The target is a nitroreductase from Micrococcales, and the binder is a minibinder.

Target sequence: MPTPPPAWLKRVYAVPQLLYRVGLGRLAGHRFLLLTHTGRRTGAHHHAVVEVVRYTPATGEAVVLAGYGPGSDWYRNVRAGGPAWVDFGRGPRPAQARAVPADEAVLALAAYERRYGVLRPLLHRVLSAFAGFEYRGTDEDRRRAVGALPMLALTPRR
Starting binder sequence: SKEKEIAKKILRFLAKIIKKFLRYFKKNGDKMSPEDLFELWMKVKFYEALAEKFAEDNEELKKELKEFLE

Here is the predicted structure of the unmutated complex.
Amino acid sequence: MPTPPPAWLKRVYAVPQLLYRVGLGRLAGHRFLLLTHTGRRTGAHHHAVVEVVRYTPATGEAVVLAGYGPGSDWYRNVRAGGPAWVDFGRGPRPAQARAVPADEAVLALAAYERRYGVLRPLLHRVLSAFAGFEYRGTDEDRRRAVGALPMLALTPRR
Amino acid sequence: SKEKEIAKKILRFLAKIIKKFLRYFKKNGDKMSPEDLFELWMKVKFYEALAEKFAEDNEELKKELKEFLE
Repeated sequence: MPTPPPAWLKRVYAVPQLLYRVGLGRLAGHRFLLLTHTGRRTGAHHHAVVEVVRYTPATGEAVVLAGYGPGSDWYRNVRAGGPAWVDFGRGPRPAQARAVPADEAVLALAAYERRYGVLRPLLHRVLSAFAGFEYRGTDEDRRRAVGALPMLALTPRR
Repeated sequence: SKEKEIAKKILRFLAKIIKKFLRYFKKNGDKMSPEDLFELWMKVKFYEALAEKFAEDNEELKKELKEFLE
């Protein structure tokens, strides 16, 4: 039986989106963005703070990793051509999306893993859960895993 | 300066939150769904990003953050 999360966890989990809402999202730089999208069937607005696994300053392109469950509904909508806005803390900008080919995704994931040395065991546990096998960080593991990872490249329009 | 002292206090607070997340992971990780694990990871990384922001331009604080998290 699942145990409900403790109250402190719920409180600290709410902080990231609040920071973007009150104009402090720029503290996260290009490591995070607030994604906004509208569901096609409902017209409902949805907001998600997502981590940028690779940022390309020359184009403004951000490769992001979508969540799992309801938090990942935006991924399917945006990949299908639904509208999206990205906010790096200075206000939302409309963005276009592209799929990330497997070879590119492998490189992005490898670079992302190198950034998080002391936190890498938690990352590998997360990746194992997504991939359905024990992810140890080898090149073979990355190639197996990227097909299961919901990655998307988002570029602010200009 | 007063701004650096405020940043140091904020950094230590953020580091405590990160450690609390990591202890939660160590205790509960085997029982967590993929969604819960991803959400925990995202929150750890967000608070880490904030901590790095408040440690920027201060090599002593960067070293303290690294040591505290290891």

All structures and all effects on binding described here were computed by a structure prediction model; none was measured in a laboratory.

## Step 1: E39T/E70D

The first step joined two mutations, E39T in helix 2 and E70D in the loop at the binder's C-terminus, and the modelled interface deteriorated relative to the working design, at this point the starting sequence. Residue 39 lay against the target's Y13 both before and after. E70 had rested on the target's V118, whereas D70 had no steady contact, perhaps because its side chain is shorter. Binder residues F21 and Y24 also lost W8 of the target. The pair was not separated, so neither mutation can be blamed, and the starting sequence was kept.

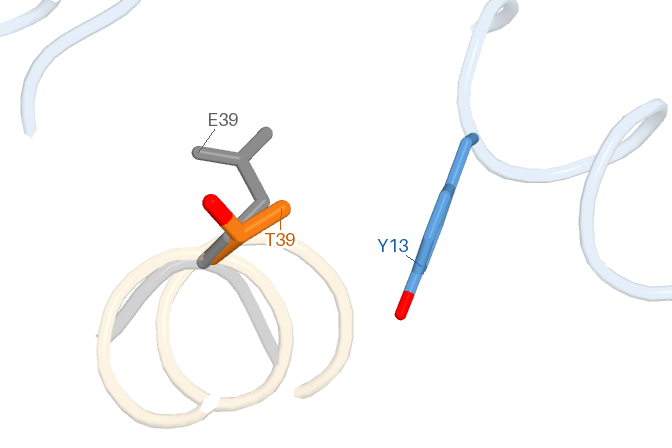
Close-up of E39T in the binder, with the old side chain in gray, the new one in orange and the target's Y13 in blue. The close-ups each come from a single predicted structure, whose polar contacts are dashed; the description keeps to bonds found in a majority of the models.

## Step 2: E35T

E35T, near the start of helix 2, left predicted affinity essentially unchanged. Glutamate and threonine both packed against the target's Y68, and around them the changes were small: binder P34 moved from Y68 to F130, and E39 gained a hydrogen bond to Y68. The glutamate's charge had no partner of opposite charge here, which may be why its removal cost so little. The working design stayed as it was.

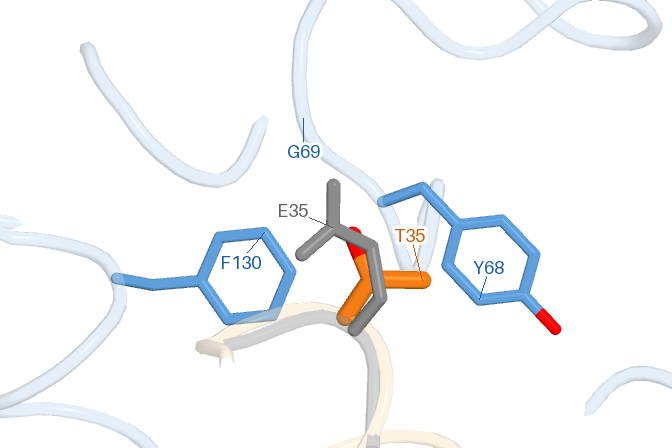
Close-up of E35T in the binder, with Y68, G69 and F130 of the target.

## Step 3: K45N

K45N, in the middle of helix 2, scored above the working design and replaced it. K45 had packed on the target's F32, E51, Y116 and L119, but its positive charge sat close to another, that of the target's R31. N45 gave up the contact with L119, kept F32 and Y116, and formed hydrogen bonds to R31, E51 and Y116. The likely reason is that a neutral, polar side chain removed the repulsion from R31 while still offering hydrogen bonds to its neighbors.

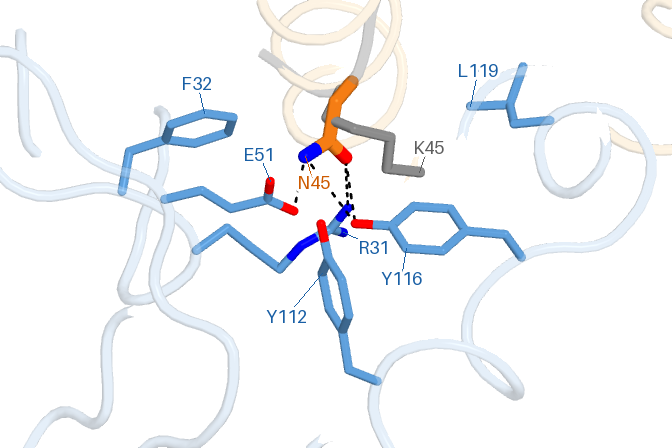
Close-up of K45N in the binder, with R31, F32, E51, Y112, Y116 and L119 of the target.

## Step 4: N45E

At the same position, N45E brought predicted affinity lower than that of the working design, which kept its asparagine. E45 formed salt bridges with the target's R31 and R115 and kept a hydrogen bond to Y116, but it lost the one to E51 and now lay near that residue with the same negative charge. Repulsion from E51 probably offset what the two arginines offered.

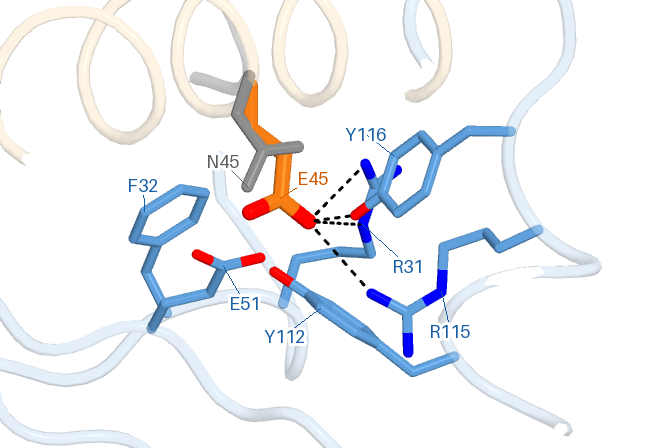
Close-up of N45E in the binder, with R31, F32, E51, Y112, R115 and Y116 of the target.

## Step 5: W41F

With W41F, in helix 2, the modelled interface deteriorated badly, and the mutation was not carried forward. W41 had hydrogen-bonded to the target's E51 and Y112 while packing on Y116, L119, L122, L123 and V126. F41 still packed on most of this group, and on Y112, but both hydrogen bonds and the contact with L119 were gone. Phenylalanine is aromatic too, but it is smaller and cannot form the hydrogen bonds of tryptophan, which plausibly accounts for the large loss.

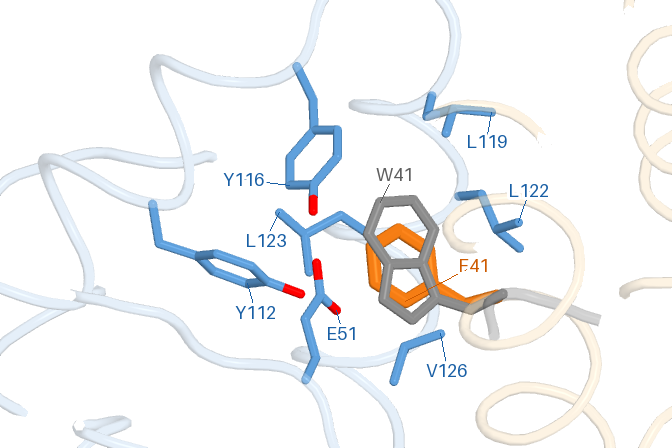
Close-up of W41F in the binder, with E51, Y112, Y116, L119, L122, L123 and V126 of the target.

## Step 6: K20P

K20P, in helix 1, scored below the working design, which was retained. The contacts do not explain this: K20 and P20 both packed on the target's W8, and binder Y24 even gained contacts with T3 and P5, against the loss of E39's contact with Y13. Proline fits poorly within helices, so a strained helix 1 is a possible cause, though the contacts cannot confirm it.

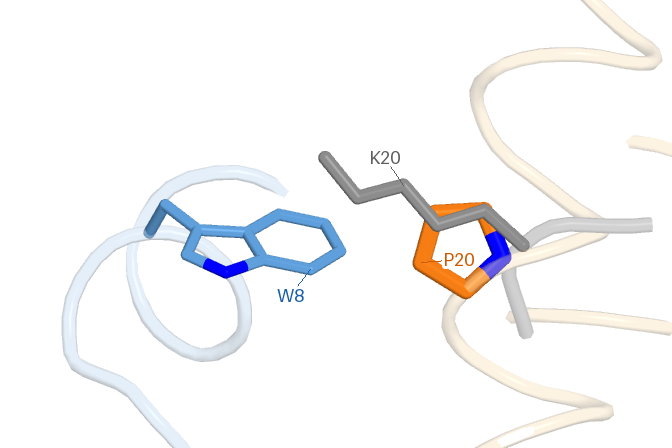
Close-up of K20P in the binder, with W8 of the target.

## Step 7: K43V/N45R

Two helix 2 mutations, K43V and N45R, were made together, and predicted affinity was much lower than for the working design, which did not change. V43 kept K43's contact with the target's Y13 but lost the one with V12. R45 formed a salt bridge with E51 and a hydrogen bond to Y116, yet placed its positive charge near those of R31 and R115. That repulsion, already present with the original lysine, is a likely contributor, but this step alone cannot divide the loss between the two mutations.

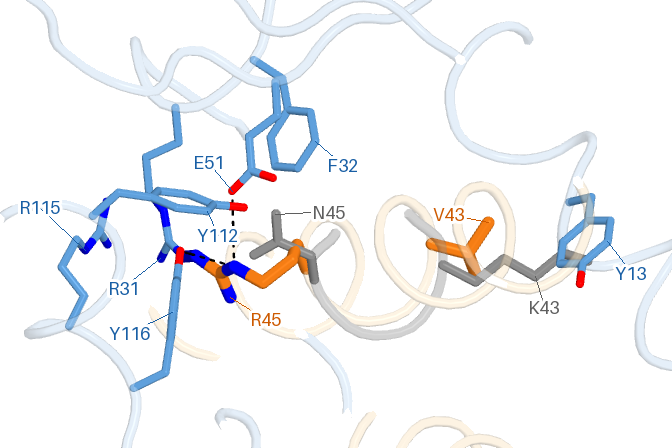
Close-up of K43V and N45R in the binder, with Y13, R31, F32, E51, Y112, R115 and Y116 of the target.

## Step 8: F46V

F46V, in helix 2, made no real difference to the modelled interface, and the working design kept its phenylalanine. F46 had packed on the target's P16, L19, A28 and F32; the smaller V46 reached only P16 and F32. Since valine is still hydrophobic, those two contacts may have been enough.

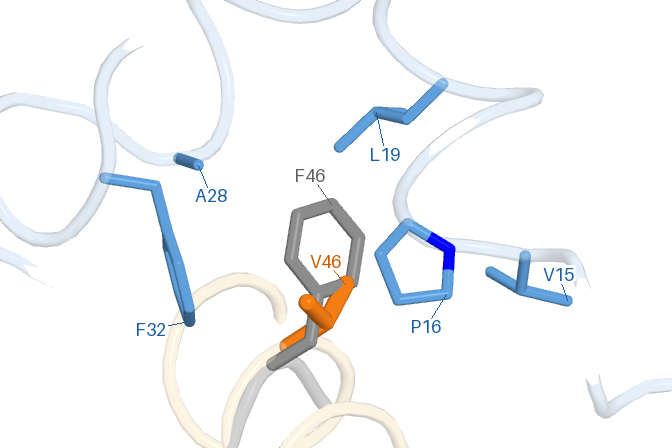
Close-up of F46V in the binder, with V15, P16, L19, A28 and F32 of the target.

## Step 9: F38I/K53Y

F38I and K53Y, both in helix 2, together scored below the working design and were dropped. F38 had touched the target's Y68, G69, P70, V126 and F130, while I38 kept only Y68 and F130. At the other site, K53 had hardly met L27, and Y53 packed on it. The loss of a broad aromatic side chain at 38 may have outweighed the new contact at 53, but the mutations were not tested apart.

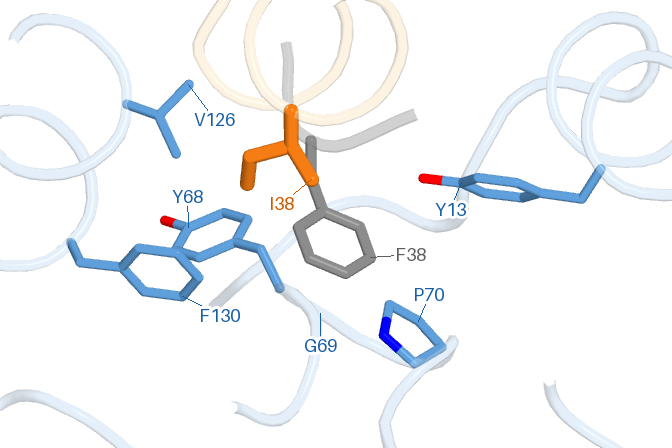
Close-up of F38I in the binder, with Y13, Y68, G69, P70, V126 and F130 of the target.

## Step 10: Y24V

Y24V, in helix 1, left predicted affinity about where it was, and the working design stood. This was despite a clear loss of contact: Y24 had packed on the target's P6, W8 and L9, and V24 touched nothing steadily. The tyrosine's contacts presumably contributed little in the model.

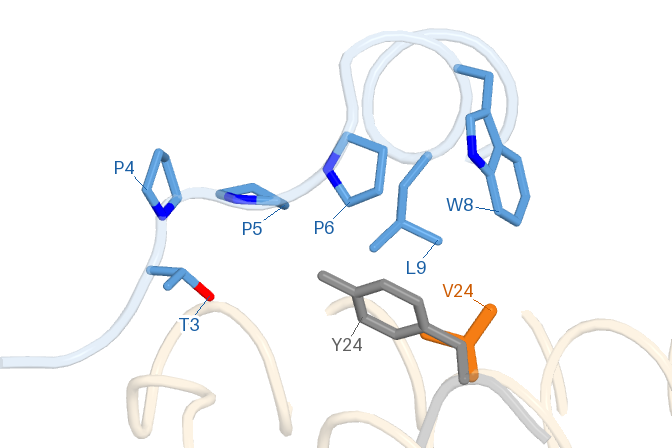
Close-up of Y24V in the binder, with T3, P4, P5, P6, W8 and L9 of the target.

## Step 11: K43T

K43T, in helix 2, scored level with the working design, which was left unaltered. K43 had packed on the target's V12 and Y13; T43 kept V12 alone, and binder Y47 lost its own contact with V12. The lysine's length and charge therefore seem dispensable here. This makes N45R the likelier source of the large loss seen with K43V/N45R, although threonine is not valine and N45R was never tried alone.

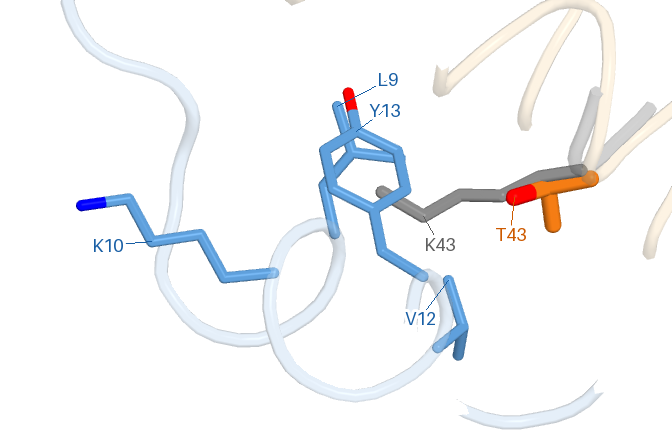
Close-up of K43T in the binder, with L9, K10, V12 and Y13 of the target.

## Step 12: L22R

L22R, in helix 1, caused a large deterioration of the modelled interface and was rejected. Both L22 and R22 packed on the target's L119, but the neighborhood changed: the backbone hydrogen bond from binder G29 to R125 disappeared, as did L37's contact with R125 and L40's with L122. A likely reason is that a long, charged side chain is poorly suited to a spot facing leucine.

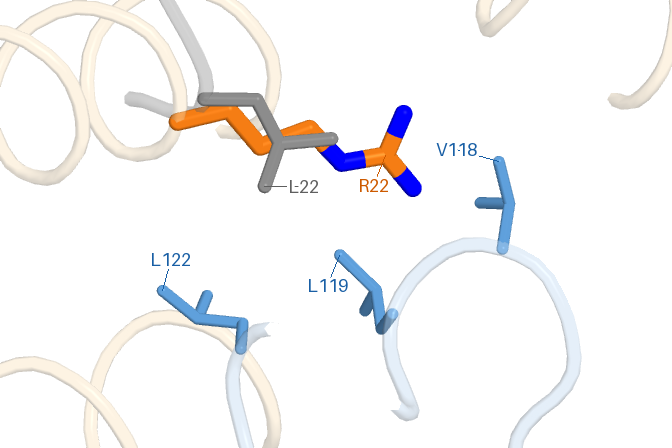
Close-up of L22R in the binder, with V118, L119 and L122 of the target.

## Step 13: F46L/E48K

F46L and E48K, two helix 2 mutations made together, gave a lower predicted affinity, so the working design was kept. L46 held on to the target's P16 and F32, the same pair that V46 had kept without penalty. E48 had formed a salt bridge with R31; K48 instead brought a like charge close to it, while hydrogen-bonding to the backbone of R115. The charge reversal is the likelier culprit, though E48K was not isolated.

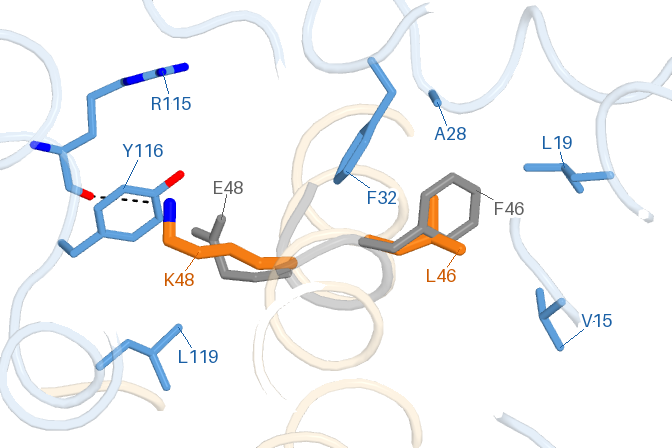
Close-up of F46L and E48K in the binder, with V15, L19, A28, F32, R115, Y116 and L119 of the target.

## Step 14: E39Q/K53N

With E39Q and K53N, both in helix 2, the modelled interface improved, and the pair entered the working design. Q39 packed on the target's Y13 just as E39 had. K53 had made only marginal contact with L27, whereas N53 hydrogen-bonded to the backbone of L27 and A28. Those new bonds are a plausible source of the gain, but the separate contribution of E39Q is unknown.

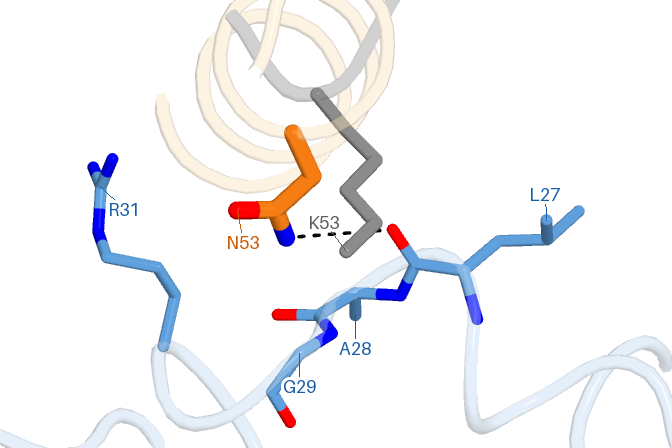
Close-up of K53N in the binder, with L27, A28, G29 and R31 of the target.

## Step 15: F38H/W41F

F38H and W41F, again in helix 2, together scored far below the working design, which remained in place. H38 lost the target's G67 and Y68 but gained V126 and a hydrogen bond to E51. F41 kept the hydrophobic packing and lost the tryptophan's hydrogen bonds to E51 and Y112. Because W41F alone had already been very costly, it probably explains much of this result; the effect of F38H remains unresolved.

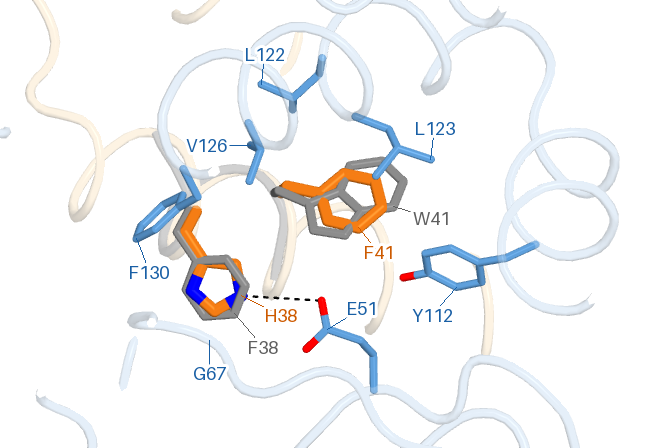
Close-up of F38H and W41F in the binder, with E51, G67, Y112, L122, L123, V126 and F130 of the target.

## Step 16: D36S/L50A

D36S and L50A, both in helix 2, produced no appreciable change in predicted affinity, and neither was adopted. D36 had only grazed the target's T3 and P5, and S36 grazed P5 alone. L50 had packed on L19, L27 and A28, while the much smaller A50 barely reached L27. New contacts from binder M42 to V49 and A49 to A28 may have compensated, but the contacts do not settle it.

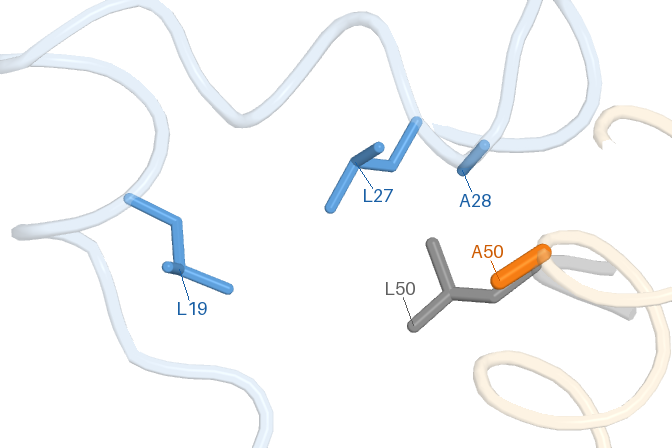
Close-up of L50A in the binder, with L19, L27 and A28 of the target.

The best design overall was therefore the one reached with E39Q/K53N, which carries K45N, E39Q and K53N. Its predicted affinity is far higher than that of the starting sequence.

Final binder sequence: SKEKEIAKKILRFLAKIIKKFLRYFKKNGDKMSPEDLFQLWMKVNFYEALAENFAEDNEELKKELKEFLE

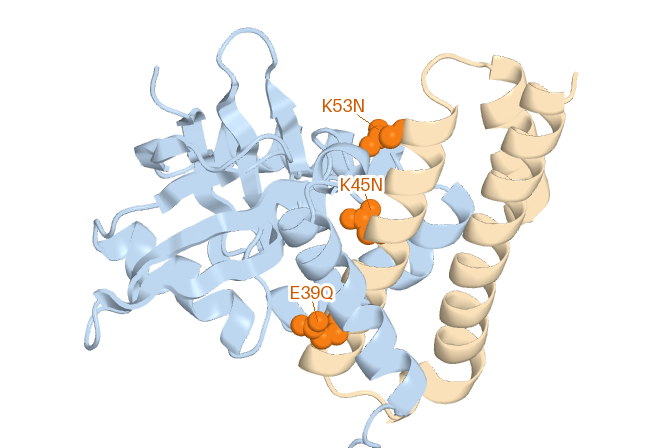
The whole final complex, with the target in pale blue, the binder in pale orange and the side chains that differ from the start as orange spheres.

## What this target wants from a binder

The predictions favor a binder whose second helix carries the interface. Its center is position 41, where tryptophan combines packing on the target's Y116, L119, L122, L123 and V126 with hydrogen bonds to E51 and Y112; phenylalanine was very costly both times it was tried. Position 45 lies between the positive R31 and R115 and the negative E51, and a neutral, polar asparagine was preferred there to lysine and glutamate, and probably to arginine.

Near R31, an acidic residue at position 48 seems best, and a positive one is better avoided, though that rests on a paired mutation. At position 53, asparagine is promising for its hydrogen bonds to the backbone of L27 and A28, with the credit shared with E39Q. Phenylalanine at position 38 appears preferable to isoleucine or histidine, but neither was tested alone.

On helix 1, position 22 calls for a hydrophobic side chain facing L119, not a charged one, and proline is best kept out of position 20. Positions 24, 35 and 43 tolerated the single substitutions tried, as did 46 when changed to valine, so they offer room for change. More broadly, the number of contacts was a poor guide: losing several at position 24 cost nothing in the model, while a misplaced charge or the loss of W41 was expected to cost a great deal.